The target is a CAP domain-containing protein from Spirosoma: MNTFRTIALFILPGWLMSTSTLPFPLQPSAWIKNVNDSLVQGLTMNLQNEKQAILVATNQQRVRRHLSDLKPDAKLMQAAQAYAELMAAKDQMSHTLNGLSLPDKANRVGYSFRQLSENIALNTRLDGRFVVNNQWMESSGHRKNLLTRDVTAIGIGIAGPSKQNRYYYCQLFGTPL

The starting design is a 67-residue minibinder: MKVKILKVERSIKVTEFINEDGETRYIVEQEENVAVEDEDGEKYEQSSFSYQIVNGKKLKKILKEFK

Modelled complex:
């Protein structure tokens, strides 16, 4: 049993959110022609394209600095998407919505890790390249997470538009055990 | 193209523990919250967080680098 003692040097507040799921009526029992199916499918494709743009932009920034490419991890992808959805459902940006710590997010999907980091963002556009190159890379803390040499795995989530017409982005980085 | 930084808040939390091998280790959690504005006046928010387990030597380096 490990003994823990906090010697905290700190301050201050995070952001809040709620749990959400993509409300896909994918059940066969709904053999109802649904005009909304086309709109949801189009948004899903746009979100997938922009998650790919985040991956590409991230690895371009790393390659320029002689760092290895990050590889999508299915567990981290699941965790990042669930968290982006939670932020969008609450229209709030925080690392600790619903009391979920970053380790909690990884543990819930069974990702074993030595280190984790998380970049989150909101804006009014669906544009993954912009979020990487013009938001995260322009901030020292976000840039440091993106350019950490020892991380090997990435997860990416995007959700929106929220009720306030915002897109929420979540980028998880991991070093496995 | 550069964004204008409107606000930056940073924090660090350090938790000491002894692992199963009897070695002292530290959980270091760092957060940075940033509000920015682009050339068109559009405002964005972003936040970064890191969680790592380090030894005392690495902890000292992290603390020296934290402003």
């Amino acid at each position: 049993m490990n003994t823990f003692r906090t010697i905290a040097l700190f301050i201050l507040p995070g952001w809040l959110m709620s749990t959400s799921t993509l409300p896909f009526p994918l059940q066969p029992s709904a053999w109802i022609k649904n005009v909304n199916d086309s709109l949801v499918q189009g948004l899903t494709m746009n979100l997938q394209n922009e998650k790919q743009a985040i991956l590409v932009a991230t690895n371009q920034q790393r390659v320029r600095r002689h760092l290895s490419d990050l590889k999508p991890d299915a567990k981290l992808m699941q965790a990042a998407q669930a968290y982006a959805e939670l932020m969008a459902a609450k229209d709030q940006m925080s690392h600790t919505l619903n009391g979920l710590s970053l380790p909690d997010k990884a543990n819930r999907v069974g990702y074993s890790f030595r280190q984790l980091s998380e970049n989150i963002a909101l804006n009014t556009r669906l544009d993954g390249r912009f979020v990487v190159n013009n938001q995260w890379m322009e901030s020292s803390g976000h840039r440091k997470n993106l350019l950490t040499r020892d991380v090997t795995a990435i997860g990416i989530g995007i959700a929106g538009p929220s009720k306030q017409n915002r897109y929420y982005y979540c980028q998880l980085f991991g070093t496995p055990l | 193209m550069k964004v204008k930084i409107l606000k930056v808040e940073r924090s660090i939390k350090v938790t000491e523990f002894i692992n199963e091998d009897g070695e002292t280790r530290y959980i270091v959690e760092q957060e940075e919250n940033v509000a920015v504005e682009d050339e068109d006046g559009e405002k964005y928010e972003q936040s970064s967080f890191s969680y790592q387990i380090v030894n005392g030597k690495k902890l000292k380096k992290i603390l020296k680098e934290f402003k």

The binder lays its third strand alongside the target strand running from L116 to L122, and the two pair through backbone hydrogen bonds. Around this seam, the binder meets the target's M93, H95, L102 and P103, as well as a largely helical stretch from F130 to N145. All structures and binding changes here are computed by a model, not measured. Each variant is built on, and compared with, the best design so far: the incumbent.

Does E45P/S50V gain or lose predicted affinity? Both replacements are in the binder's third strand, where E45 rests against the target's M93 and L122 and pairs with the L122 backbone, while S50 only grazes L116, S117 and N145. The prediction is neither gain nor loss. P45 keeps the side-chain contacts but, having no amide hydrogen, gives up the backbone bond. V50 settles against the target's S117, and binder D40 forms a salt bridge with R125. These changes may simply cancel.

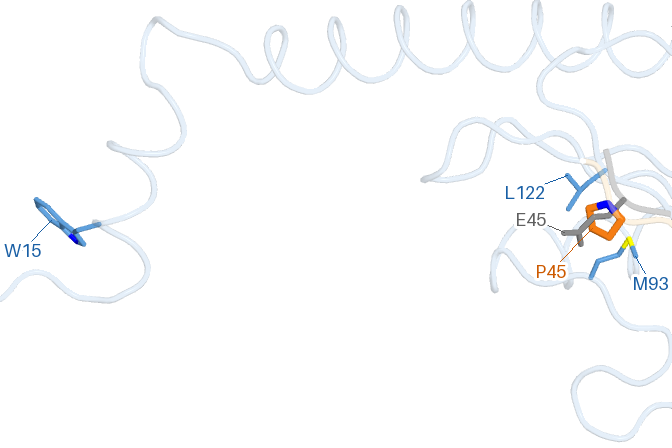
E45P near the target's M93 and L122, with the old side chain in gray, the new one in orange and target residues in blue. These views use one predicted model apiece and draw its polar contacts as dashes; only those that persist from model to model count as bonds in the text.

Binder S47, midway along the seam, hydrogen-bonds to the target's H95 and H142 and pairs with I120. How does S47E compare with the incumbent? It probably underperforms. Glutamate keeps the backbone bonds and reaches the target's M93, but the hydrogen bond to H95 goes, as does binder E45's contact with M93. A short hydroxyl side chain seems to fit here better than a long, charged one.

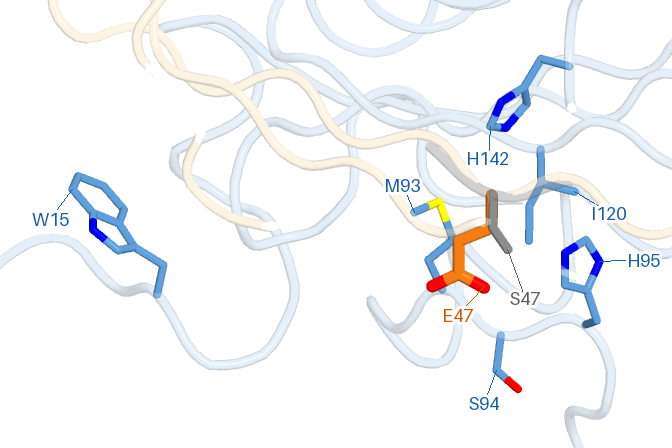
S47E among the target's M93, H95, I120 and H142.

N33, in the binder's second strand, has no lasting contact with the target. Is N33F predicted to bind better or worse? About the same, the model predicts. The new ring leans on the target's M93, but this patch of hydrophobic contact apparently adds little.

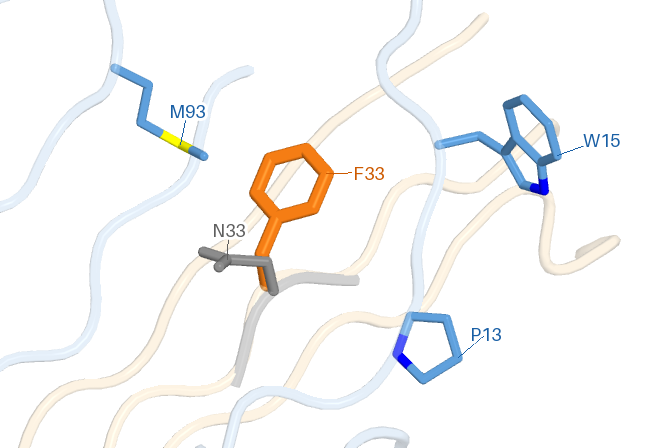
N33F with the target's P13, W15 and M93.

Would E45F, replacing the glutamate that lies against the target's M93 and L122, make a stronger or weaker candidate? Neither; it is predicted to be equivalent. Phenylalanine touches the same residues and keeps the backbone pairing. Trading a charge for an aromatic ring to so little effect suggests a permissive position.

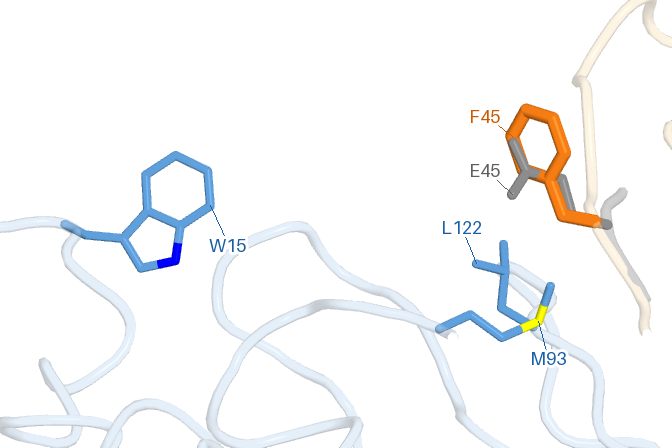
E45F beside the target's W15, M93 and L122.

Does F17W/Y51K do anything to binding? F17, in the binder's first strand, makes no regular target contact, whereas Y51 nestles against the target's P103 and F113 and pairs with L116. Yes, predicted binding weakens sharply. The model cannot place this variant with confidence, so there are no new contacts to interpret. Lysine is plausibly a poor substitute for a ring on that hydrophobic patch, though W17 could also be disturbing the binder's fold.

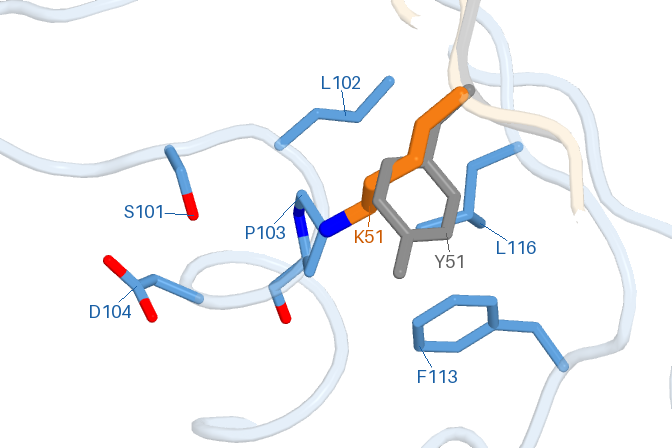
Y51K, with the variant laid onto the earlier design's pose, near the target's L102, P103, F113 and L116.

Binder F49 lies against the target's H95 and L102, with backbone bonds to E118 and N145, while N33 sits clear of the target. Is N33K/F49I expected to gain or lose affinity? It is predicted to lose affinity. K33 finds no steady partner, and I49 keeps the old contacts while also touching E118. The contacts alone don't explain the drop. A branched side chain may cover H95 and L102 less well than a flat ring, but the lysine could contribute too.

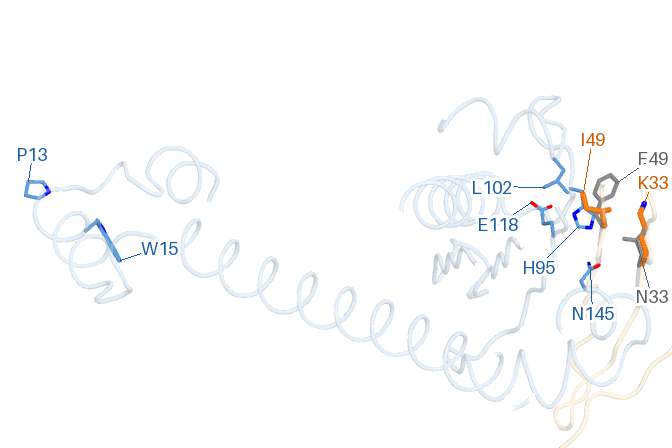
F49I and N33K with the target's W15, H95, L102, E118 and N145.

How does F49R/Y51L fare, replacing both the ring on the target's H95 and L102 and the ring on P103 and F113? It probably underperforms by a wide margin. The backbone bonds survive, but R49 no longer touches L102 and L51 no longer reaches F113. The cost can't be divided between the replacements, yet it suggests that strand pairing needs hydrophobic packing alongside it.

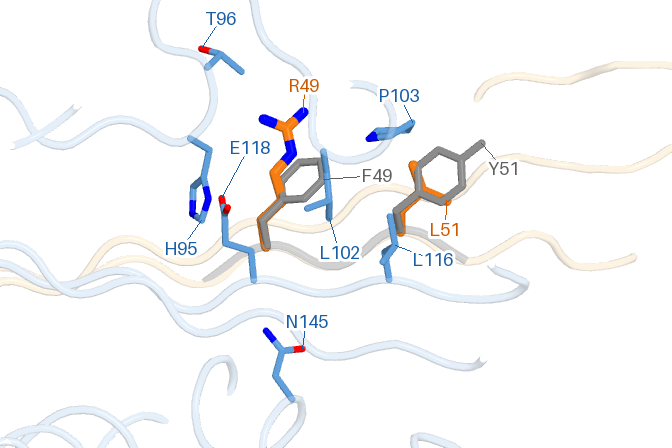
F49R and Y51L among the target's H95, L102, P103, L116 and E118.

Is N33M/S48H expected to bind better or worse? Binder N33 has no steady partner, but S48 tucks against the target's G141 and H142, its backbone bonding to H95 and H142. Much worse, according to the model. M33 merely brushes M93. H48 adds a hydrogen bond to the target's N145, and new salt bridges appear elsewhere, but binder F49 loses its backbone bond to N145 and E32 loses its bonds to S140 and G141. Histidine may be too bulky for this spot and push its neighbors out of place, although it isn't tested alone.

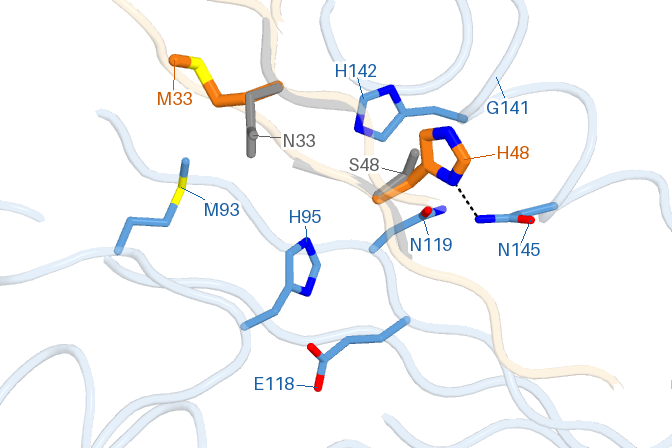
S48H and N33M with the target's M93, H95, G141, H142 and N145.

Binder N19, in the first strand, is out of regular contact, and Q52, in the third, just skims the target's Q115. Is N19S/Q52F a stronger or weaker candidate? It looks equivalent in the prediction. S19 stays out of contact and F52 still only skims Q115, so the added ring seems to have little to bury itself against.

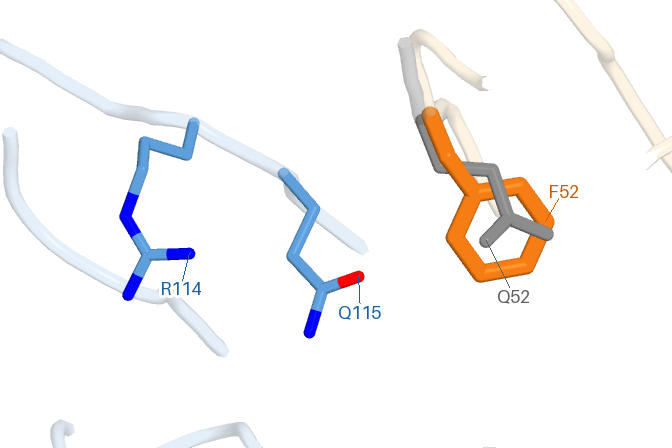
Q52F near the target's R114 and Q115.

Does N19Y/E32L change binding? Unlike the unengaged N19, the binder's second-strand E32 hydrogen-bonds to the target's S139, S140 and the backbone of G141. Yes, it is predicted to weaken it. Y19 makes only glancing contact with the target's N2. L32 still lies against G141, but its side chain cannot accept hydrogen bonds. Their loss is the likelier cause, since the start of a helix, with its exposed amide groups, generally welcomes a carboxylate.

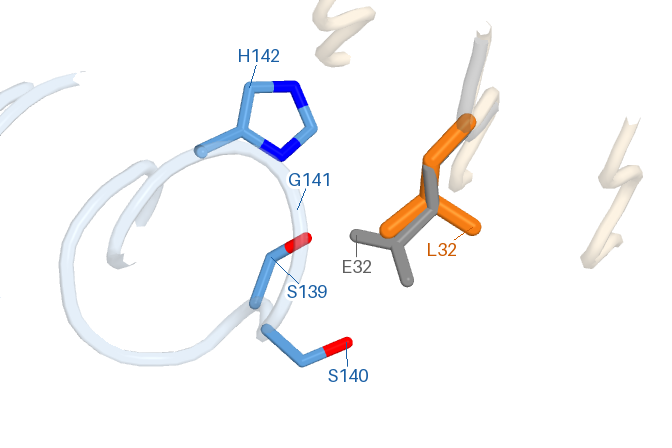
E32L beside the target's S139, S140, G141 and H142.

Does E45P/F49Y gain or lose computed affinity, given that binder E45 sits on the target's M93 and L122, and F49 on H95 and L102? It is predicted to gain affinity, and becomes the incumbent. Y49 preserves the ring and its contacts, while P45 again drops the backbone bond to L122. Elsewhere, binder Y44 hydrogen-bonds to the target's N123 and the D40 salt bridge with R125 reappears. Proline's earlier neutral showing hints that tyrosine matters, but neither replacement is isolated, and the new hydroxyl has no evident partner.

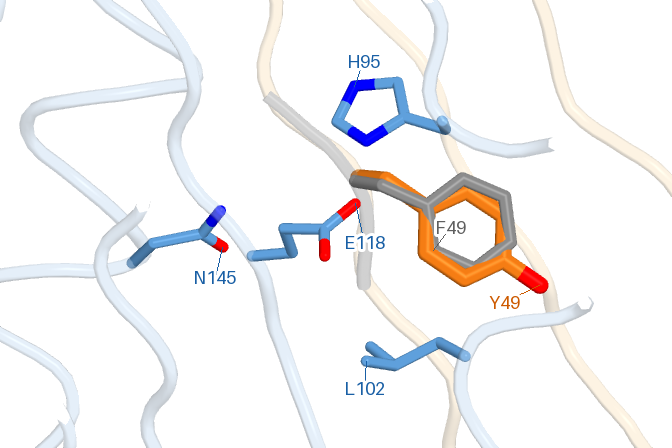
F49Y with the target's H95, L102, E118 and N145.

Binder Q46 sits among the target's A121, Q135, W136 and H142, hydrogen-bonding to both the side chain and the backbone of Q135. How does Q46R compare with the incumbent? It probably underperforms badly. Arginine keeps the bond to the Q135 backbone but loses the side-chain bond and the contact with W136. Binder V3 also comes away from the target's N134 and E138. The pocket seems suited to a neutral amide, with little room for a longer, charged group.

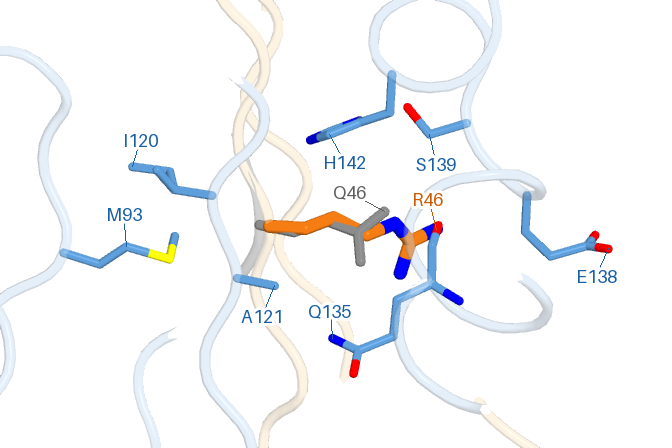
Q46R among the target's A121, Q135, E138, S139 and H142.

Is Y49V, replacing the tyrosine on the target's H95 and L102, predicted to bind better or worse? Worse; predicted binding drops. Valine still touches both and adds E118, much as isoleucine does, while binder S48 slips off the target's G141. With only one replacement in play, this is cleaner evidence that a broad ring serves position 49 better than a small branched group.

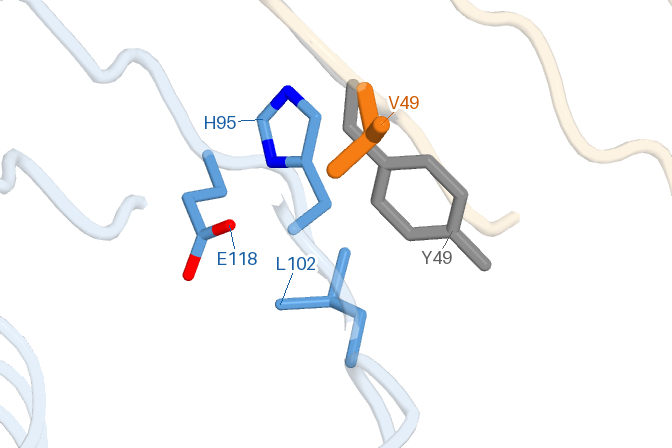
Y49V, with the old binder laid onto the new pose, near the target's H95, L102 and E118.

V36, in the binder's second strand, only just reaches the target's Q135. Would V36L be a stronger or weaker candidate? Stronger, by the model's estimate, and it takes over as incumbent. Leucine packs properly against Q135, its extra length presumably closing a gap. The surroundings shift too: binder E42 bonds to T124 and Y44 meets F130, while the D40 salt bridge, the bond from Y44 to N123 and V3's contact with N134 disappear.

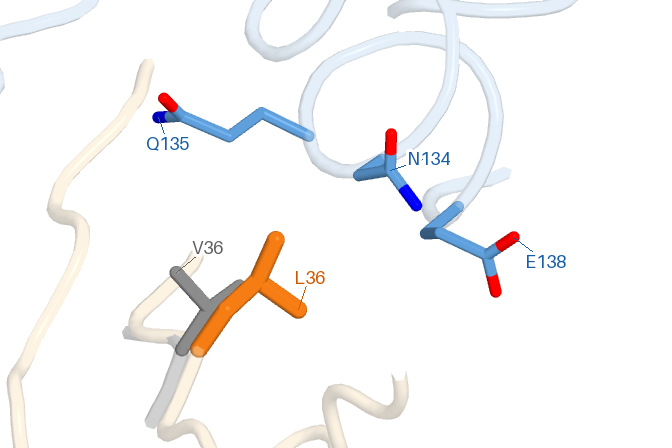
V36L next to the target's N134, Q135 and E138.

Does N33D, which puts a charge on a binder position with no steady target contact, do anything to binding? Not really; it is predicted to be neutral. Aspartate doesn't engage the target either, which fits a position on the margin of the interface.

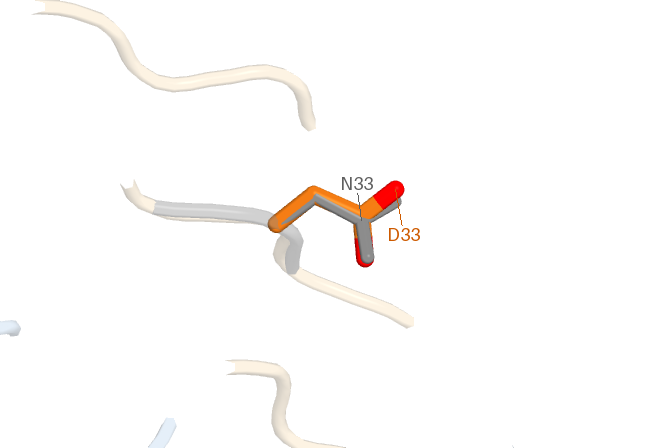
N33D, with no target residue close enough to be drawn.

Neither V8, in the binder's first strand, nor A35, in the second, holds a contact with the target. Does V8K/A35L gain or lose modelled affinity? The model predicts a gain, making this the new incumbent. K8 reaches over to hydrogen-bond with the target's S140, while L35 stays off the interface. The new bond is an appealing explanation, but leucine could also help by steadying the binder's sheet, and the two aren't tested separately.

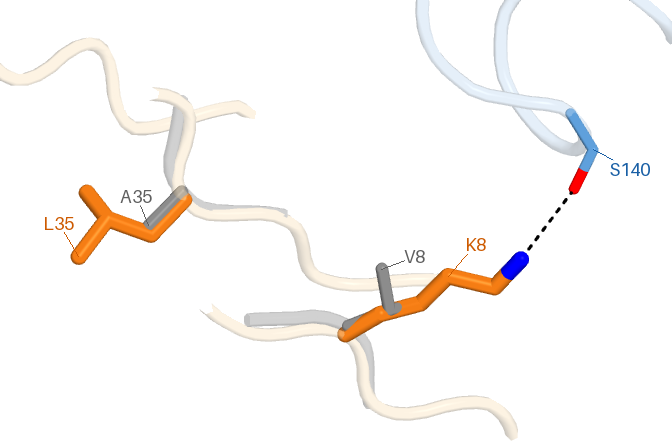
V8K and A35L, shown with the target's S140.

How does E31M compare, swapping the second-strand glutamate that rests on the target's H95? It probably matches the incumbent. Methionine rests on H95 too, suggesting that this contact needs no charge. A salt bridge between binder E65 and the target's K144 is lost at no apparent cost.

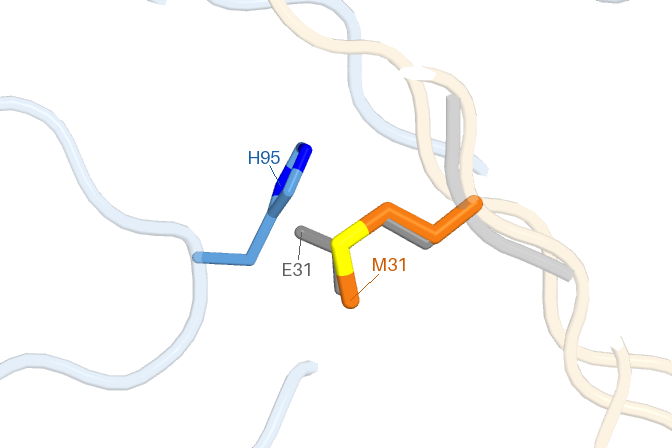
E31M, with the old binder laid onto the new pose, beside the target's H95.

Binder S50 lightly brushes the target's L116, S117 and N145, and L63, in the binder's helix, has no steady contact. Would S50V/L63I be expected to bind better or worse? Predicted binding is about the same. V50 again sits against S117, binder V34 picks up H142, and I63 remains out of contact. These small additions seem to count for little, and the incumbent stays.

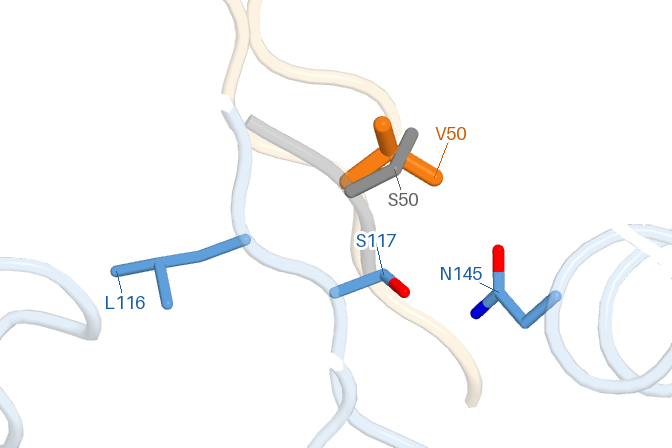
S50V near the target's L116, S117 and N145.

The best design carries V8K/A35L/V36L/E45P/F49Y. It is predicted to bind far better than the start, with a confidently modelled interface in which P45 does show a backbone bond to the target's L122.

Its sequence is: MKVKILKKERSIKVTEFINEDGETRYIVEQEENVLLEDEDGEKYPQSSYSYQIVNGKKLKKILKEFK

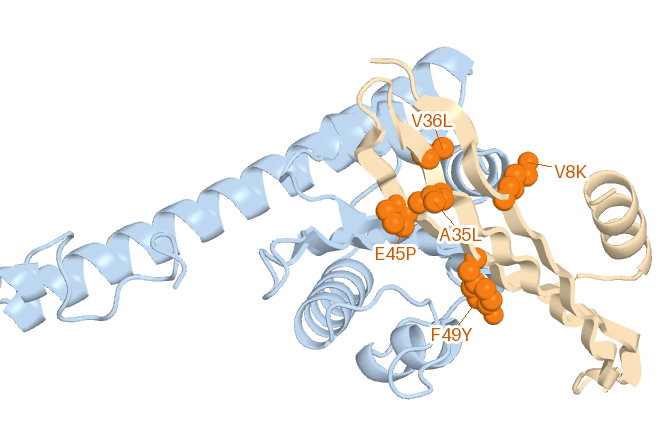
The final complex, with the target in pale blue, the binder in pale orange and side chains that differ from the start as orange spheres.

For this target, the predictions favor a binder strand paired along L116 to L122, with well-fitted side chains on either side. Binder position 49 does best with an aromatic ring over the target's H95 and L102, and position 51 appears to want one against P103 and F113. Between the target's Q135 and H95, the favored run is glutamine at binder position 46, then small serines at 47 and 48. Around it, the model prefers leucine at 36 against Q135, glutamate at 32 bonding to S139 through G141, and lysine at 8 reaching S140 together with leucine at 35. The evidence for 8, 32, 35, 48 and 51 comes only from paired replacements.

The predictions argue against long, charged side chains at 46 and 47, bulk at 48, stripping the rings from 49 and 51, and a hydrophobic residue at 32. Binder positions 31, 33, 45, 50 and 52 look more forgiving, but extra hydrophobic surface there is not in itself expected to strengthen binding.